Side-chain replacements in a minibinder against an EthD domain protein

A glutamine projects from a helix of the target, offering its amide for hydrogen bonds beside a surface rich in alanine, glycine and larger nonpolar residues. The target is an EthD domain-containing protein from the Terrabacteria group, and the binder is a helical miniprotein of 88 residues. Every structure and binding outcome described here is computed, not measured.

Target sequence: MLKLVVAYRHPTDIEEFERRYKQEHIDMARRIPHMSKIEFGKVVGLMDGSKAPYHRIAELYFPNQAELGKAASSAEAQAAIGHAADIASGGLDAMVVETED

Starting binder sequence: SKELKKLLIKEMKKLKKEMKKQPYISKRFVDLLKQAIKNAEDGAMIFSILLIGAQVKKEKVPPDAENGREEFVELLKEFIEELEEELS

Backbone model:
Amino acid sequence: MLKLVVAYRHPTDIEEFERRYKQEHIDMARRIPHMSKIEFGKVVGLMDGSKAPYHRIAELYFPNQAELGKAASSAEAQAAIGHAADIASGGLDAMVVETED
Amino acid sequence: SKELKKLLIKEMKKLKKEMKKQPYISKRFVDLLKQAIKNAEDGAMIFSILLIGAQVKKEKVPPDAENGREEFVELLKEFIEELEEELS
Repeated sequence: MLKLVVAYRHPTDIEEFERRYKQEHIDMARRIPHMSKIEFGKVVGLMDGSKAPYHRIAELYFPNQAELGKAASSAEAQAAIGHAADIASGGLDAMVVETED
Repeated sequence: SKELKKLLIKEMKKLKKEMKKQPYISKRFVDLLKQAIKNAEDGAMIFSILLIGAQVKKEKVPPDAENGREEFVELLKEFIEELEEELS
């Protein structure tokens, strides 16, 4: 199984980011086809209580590379990708992870 | 798989058309595209090129920044041709 991890760096305006993320982005991301699961999380900090390098993380699970590719080609994914770039004022990192059971 | 390469070619052709319309593309995105082509498996590569394209559209380019648009488009053309040869 594969997962796409999208990690948002701290936005320039946290309240505006949170509004658009919760009111617009989550629903757009849930429409992406071919996913096994999607998880959204807000990073609360590092274990020592200090500020983490990321504000929010999304994890999108796919059975394999083929389903990942079909999802990426969908209108829903393209809309969600464009929206993510639009709201990510602090930038984002995206990575594909091969999961262990 | 052959099906996944067909999807990748389709998406790269769409991206190429969009990127030709951009007035500027930062050289860092040329480097990111090269890395994606070299390292990503086909499925992950589709997401990578779409995310790169979305970020290009968002970026504010400084007035004196070197424009990488021609290089970006040429790289897409070359890789599309390589994929098409692999399918023939």

That glutamine is target Q65, which hydrogen bonds to the backbone of binder G43 and A44 at the start of helix 3. This helix supplies most of the starting contacts, with helix 1 providing a second strip. Each step alters the parent sequence, meaning the best design so far.

Step 1. F47N, in helix 3, is predicted to bind far worse. The phenylalanine rests among target L4, F62, L68, A72, A77 and I81, whereas the asparagine variant cannot be placed reliably on the target. A small polar amide is probably a poor substitute for a ring in this hydrophobic pocket. The parent sequence keeps F47.

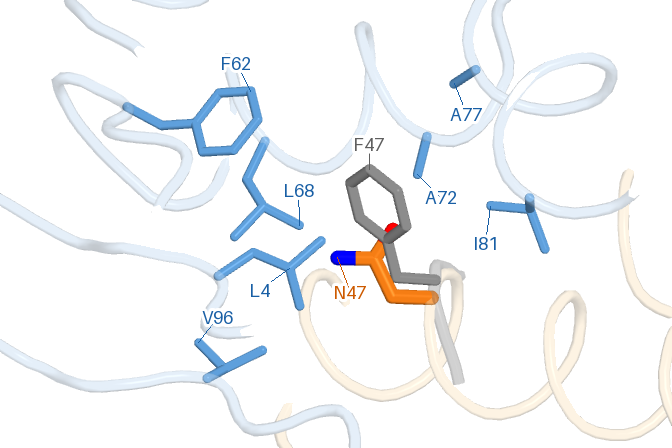
F47N, with the old side chain in gray, the new one in orange, and target residues including L4, F62, L68, A72 and I81 in blue. The close-ups each come from a single predicted structure, whose polar contacts are dashed; the description keeps to bonds found in a majority of the models.

Step 2. With G43N, at the start of helix 3, the modelled interaction gets weaker. The glycine backbone hydrogen bonds to target Q65, and no dependable binding arrangement emerges with asparagine. Adding a side chain may obstruct this close approach, so G43 stays.

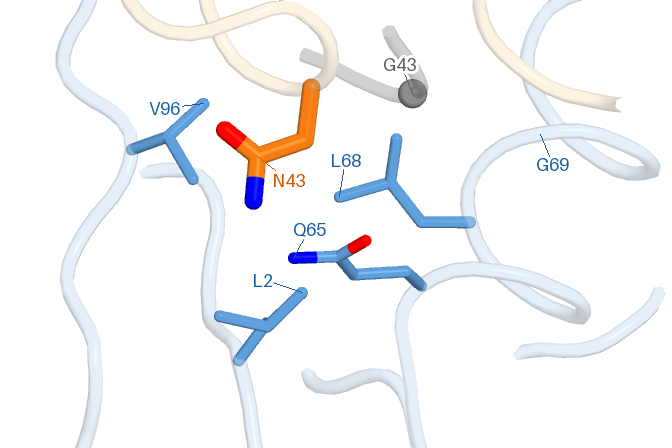
G43N beside target L2, Q65, L68, G69 and V96.

Step 3. Q55L, farther along helix 3, is predicted to be helpful. The glutamine only grazes target A85 and L92, while leucine settles against A85, plausibly a better match for its methyl group. Binder F47 also gains contact with target A71, and binder K58 forms a salt bridge with target D86. L55 joins the parent sequence.

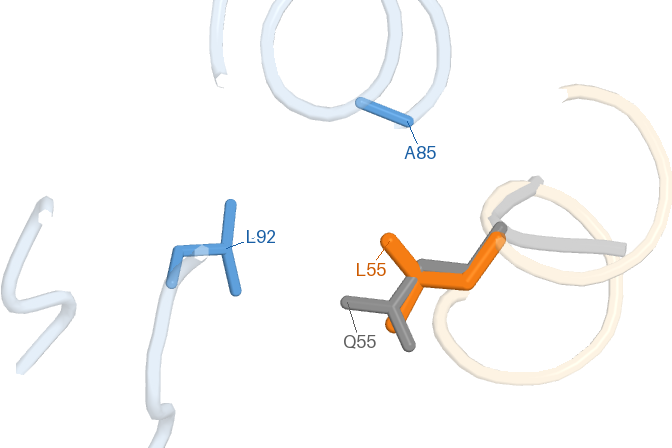
Q55L with target A85 and L92.

Step 4. The helix 1 replacement L7K gives a poorer predicted binder. Leucine lies against target K70, but lysine hardly reaches K70 or S73, perhaps because the positive charges repel. Although binder A54 gains contact with target I81, the hydrogen bond from binder E11 to target Q78 disappears, as does some packing by binder I46 and F47. L7 is retained.

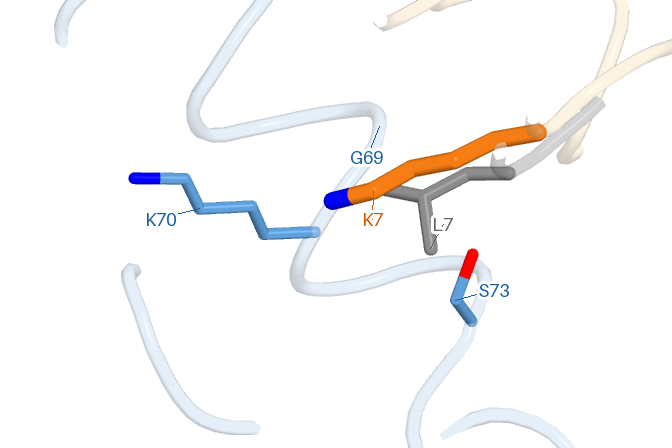
L7K near target G69, K70 and S73.

Step 5. D42S in a loop and L50H in helix 3 are together predicted to bind better. Position 42 only brushes target Q65 with either side chain. At position 50, leucine's packing against target A72 and I81 gives way to a histidine that touches and hydrogen bonds to target Q78. This polar pairing may outweigh the contacts binder F47 loses with target L68, A71 and A77, though neither replacement is tested alone. Both are carried forward.

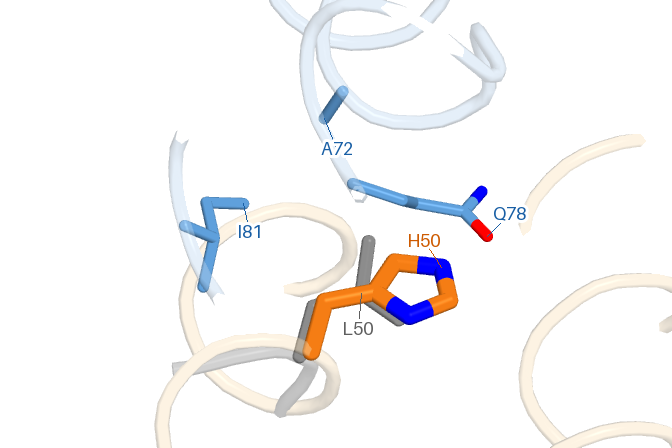
L50H with target A72, Q78 and I81.

Step 6. When L7S in helix 1 accompanies F47V in helix 3, the modelled interaction gets much weaker. Serine gives up leucine's packing against target K70 and S73, keeping only a faint touch on S73. Valine still meets target L4 and A72 and adds L68, but misses I81, while binder L55 leaves target A85. Both smaller side chains probably fill the interface less well, but their effects cannot be separated. Neither is kept.

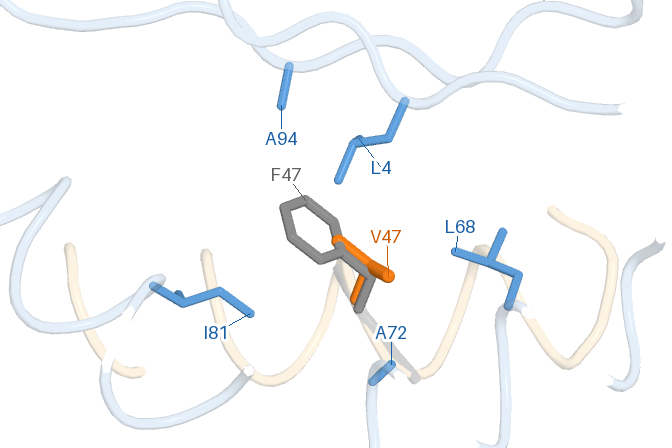
F47V among target L4, L68, A72, I81 and A94.

Step 7. H50P, within helix 3, is predicted to be very harmful. The histidine hydrogen bonds to target Q78, whereas the proline variant has no trustworthy placement. Proline cannot make that bond and lacks the backbone NH that a helix needs, so it may also distort the main binding helix. H50 remains.

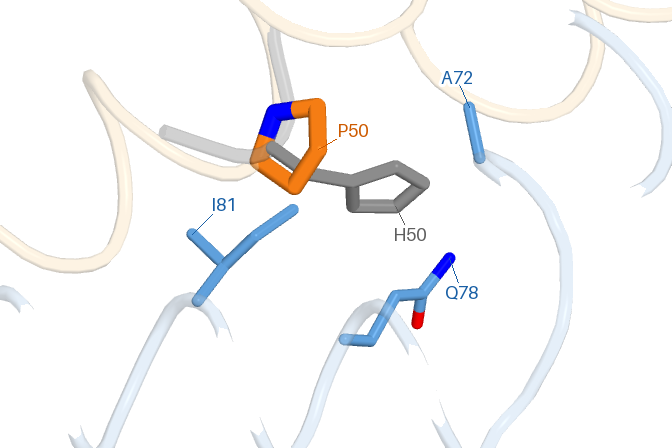
H50P beside target A72, Q78 and I81.

Step 8. L4F, in binder helix 1, makes a much poorer predicted binder. Leucine contacts target Q65 and A66, while phenylalanine keeps only A66. Binder L7 loses target K70, although binder F47 gains target F62, L68 and A71. The ring may shift how helix 1 sits, and extra contacts elsewhere need not compensate. The parent sequence is unchanged.

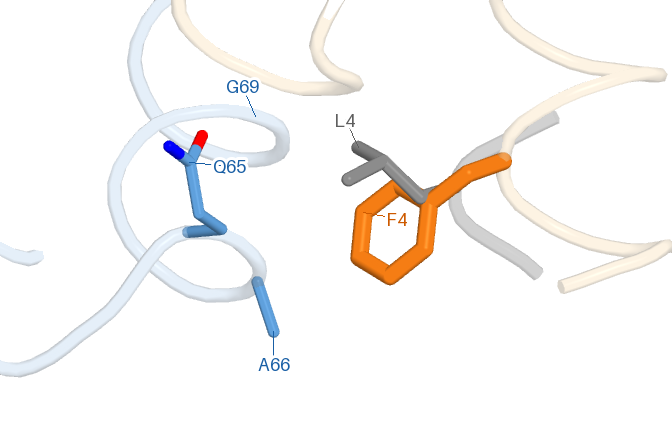
Binder L4F with target Q65, A66 and G69.

Step 9. E11Q in helix 1 comes with G68Y in a binder loop, and the modelled interaction gets stronger. Glutamine does what glutamate does, lying against target S73 and hydrogen bonding to target Q78. Binder position 68 has no lasting target contact before or after. The contacts therefore do not explain the gain or show which replacement is responsible. Both enter the parent sequence.

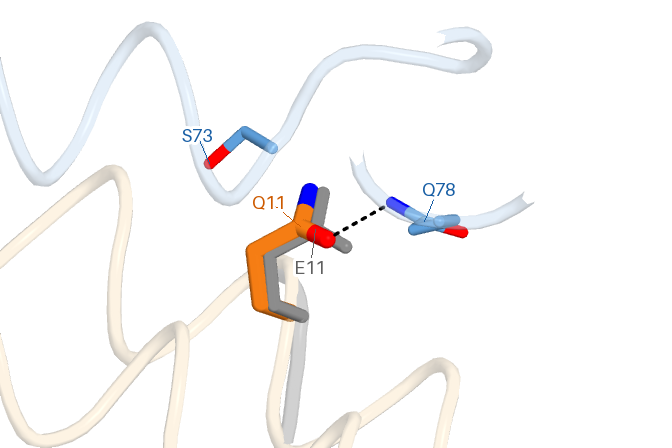
E11Q with target S73 and Q78.

Step 10. H50P, now made in the updated parent sequence, is again predicted to bind far worse. Histidine's contact and hydrogen bond with target Q78 are removed, and the binder's position becomes uncertain. The newly adopted replacements apparently do nothing to accommodate proline within helix 3, and it is discarded.

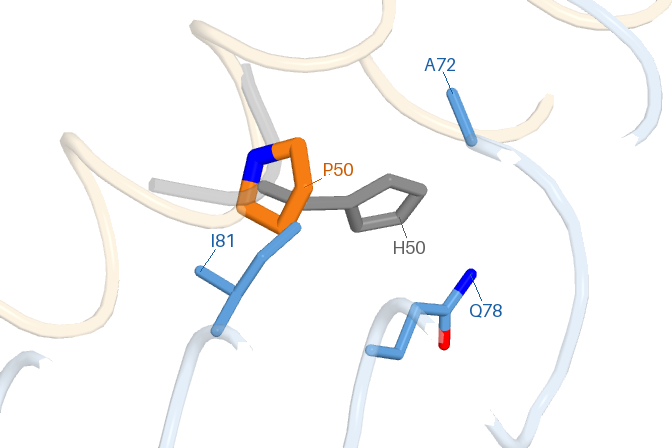
H50P and target residues A72, Q78 and I81.

Step 11. A54Y, in helix 3, is predicted to be strongly harmful. Alanine sits at the fringe of target I81, G82 and A85. Tyrosine presses against G82 and A85 and hydrogen bonds to the G82 backbone. However, binder L51 loses target L92, and binder K58 loses its packing against target A85 and D86. The bulky ring seems to win its own contacts at its neighbors' expense, and A54 stays.

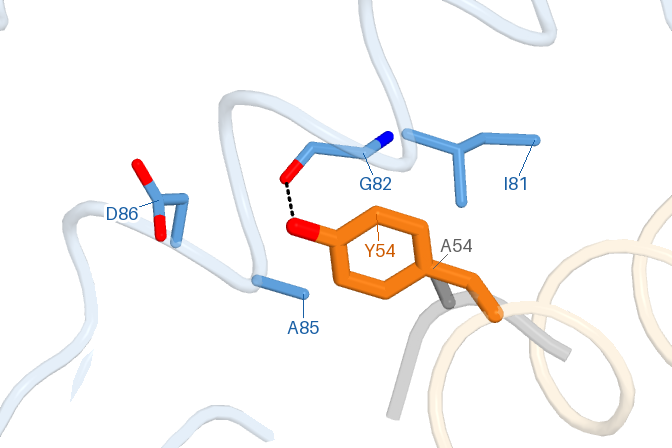
A54Y beside target I81, G82, A85 and D86.

Step 12. With L4Y in binder helix 1, the design is predicted to bind much worse. Tyrosine keeps target Q65 and trades A66 for G69. Binder L7 exchanges target S73 for G69, and target Q65 loses both its packing with binder E41 and its hydrogen bond to the binder G43 backbone. As with phenylalanine, a ring here may displace nearby parts of the binder. Leucine is kept.

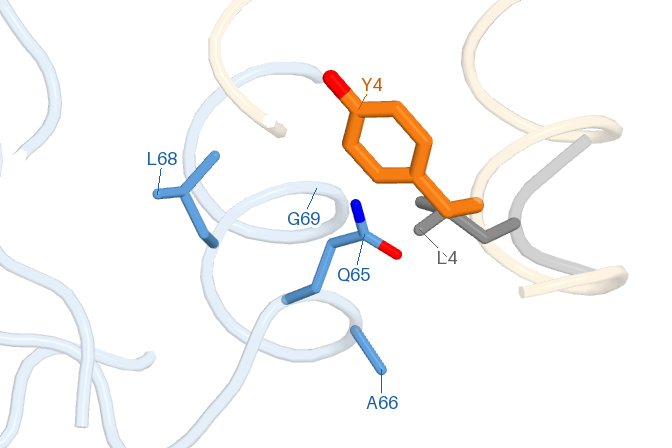
Binder L4Y near target Q65, A66, L68 and G69.

Step 13. Combining E41N, in the loop before helix 3, with I46V in that helix yields a far poorer predicted binder. Asparagine keeps the contact with target Q65 and adds a hydrogen bond. Valine touches target G69 and A72 just as isoleucine does, and binder L7 also gains G69. These contacts leave the decline unexplained, and either replacement could be responsible. Both are dropped.

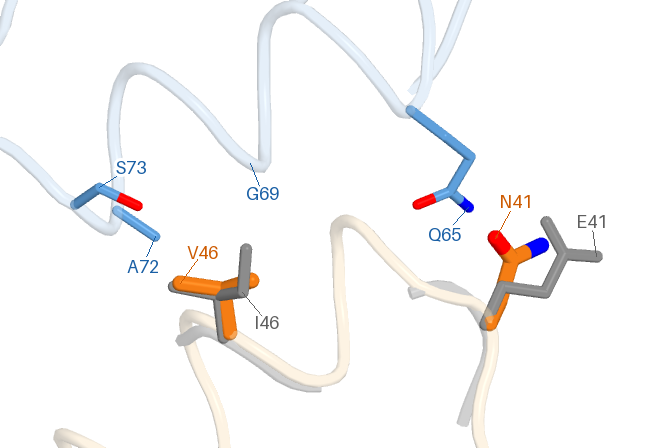
I46V and E41N with target Q65, G69, A72 and S73.

Step 14. The loop replacement E41P is predicted to bind better. Glutamate lies against target Q65, whereas proline makes no persistent target contact, and binder L4 also loses its packing against target Q65 and A66. The contacts offer no reason for the gain. One possibility is that proline stiffens the loop in a shape that positions helix 3 well. P41 becomes part of the parent sequence.

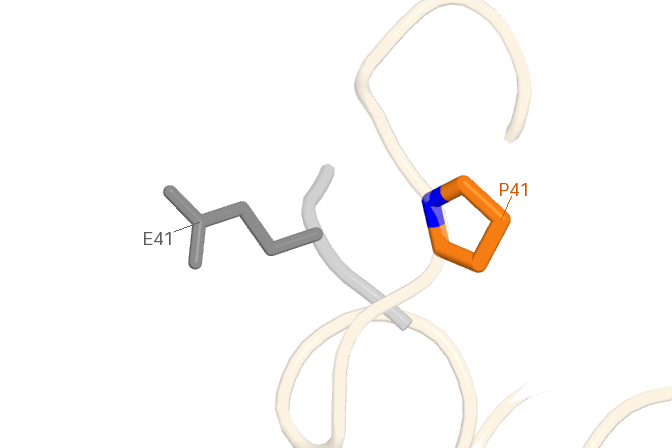
E41P, with the old binder laid onto the new pose and no target residue near enough to draw.

Step 15. After I46R in helix 3, the modelled interaction gets far weaker. Isoleucine covers target G69 and A72, while the arginine variant finds no convincing bound arrangement. A patch of glycine and alanine offers no charged partner, so it probably suits a long, charged side chain poorly. I46 is retained.

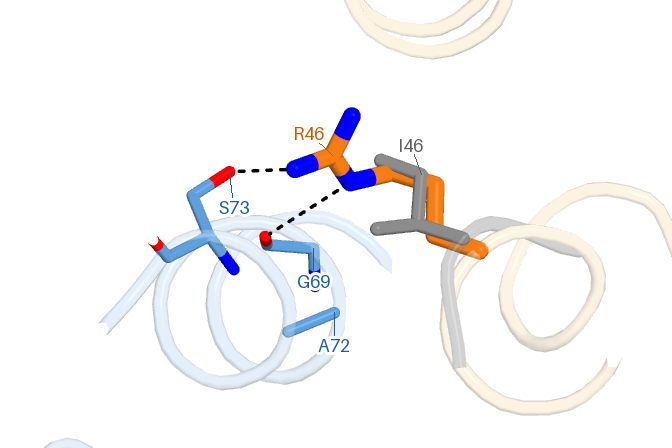
I46R beside target G69, A72 and S73.

Step 16. L4N, in binder helix 1, is predicted to be very harmful. Leucine now only skims target Q65 and G69. Asparagine hydrogen bonds to the Q65 backbone and binder E3 gains a salt bridge with target K70, but binder L7 loses target S73. Both aromatic replacements also cost L7 a contact, suggesting that leucine at position 4 helps seat helix 1. The parent sequence stands.

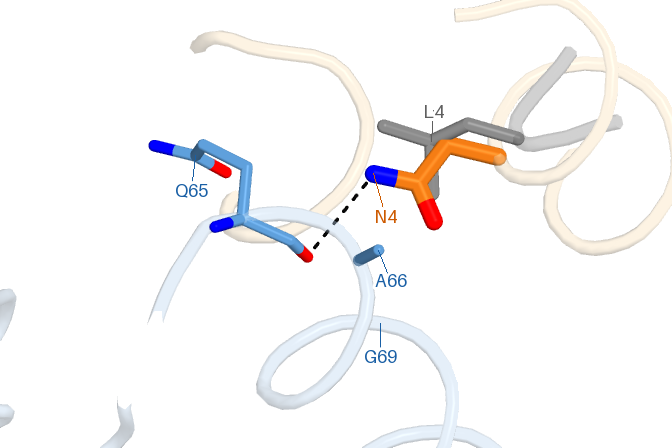
Binder L4N with target Q65, A66 and G69.

The best design overall is the one from step 14, carrying E11Q, E41P, D42S, L50H, Q55L and G68Y. It is predicted to bind far better than the starting design, and its interface is modelled with confidence.

Final binder sequence: SKELKKLLIKQMKKLKKEMKKQPYISKRFVDLLKQAIKNAPSGAMIFSIHLIGALVKKEKVPPDAENYREEFVELLKEFIEELEEELS

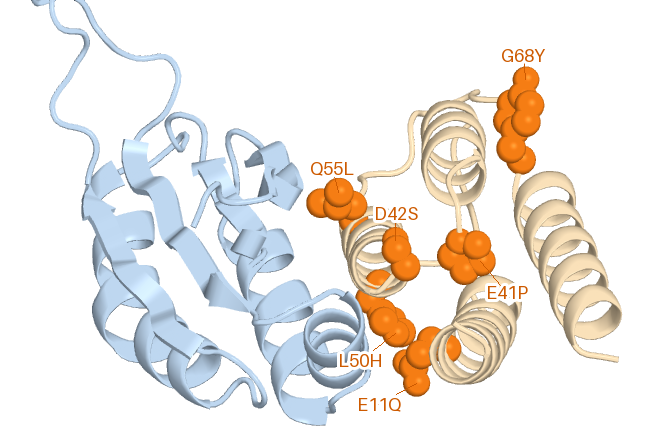
The whole final complex, with the target in pale blue, the binder in pale orange and the side chains that differ from the start as orange spheres.

For this target, the predictions favor a binder helix with a hydrophobic center and polar contacts around it. Binder F47 supplies a large ring against target L4, A72 and I81. Beside it, nonpolar binder I46 covers target G69 and A72, and binder L51 meets target I81 and L92. Target Q65 hydrogen bonds to the backbone of binder G43 and A44, target Q78 to binder Q11, K14 and H50, and target D86 pairs with the positive charge of binder K58.

Within the binder, the predictions also favor small residues at 43 and 54, leucine at 4, 7 and 55, and proline in the loop at 41. The predicted gains from S42 with H50, and from Q11 with Y68, belong to those pairs. The choices to avoid, as modelled, are asparagine at 4, 43 or 47, aromatic bulk at 4 or 54, positive charge at 7 or 46, and proline inside the binding helix at 50.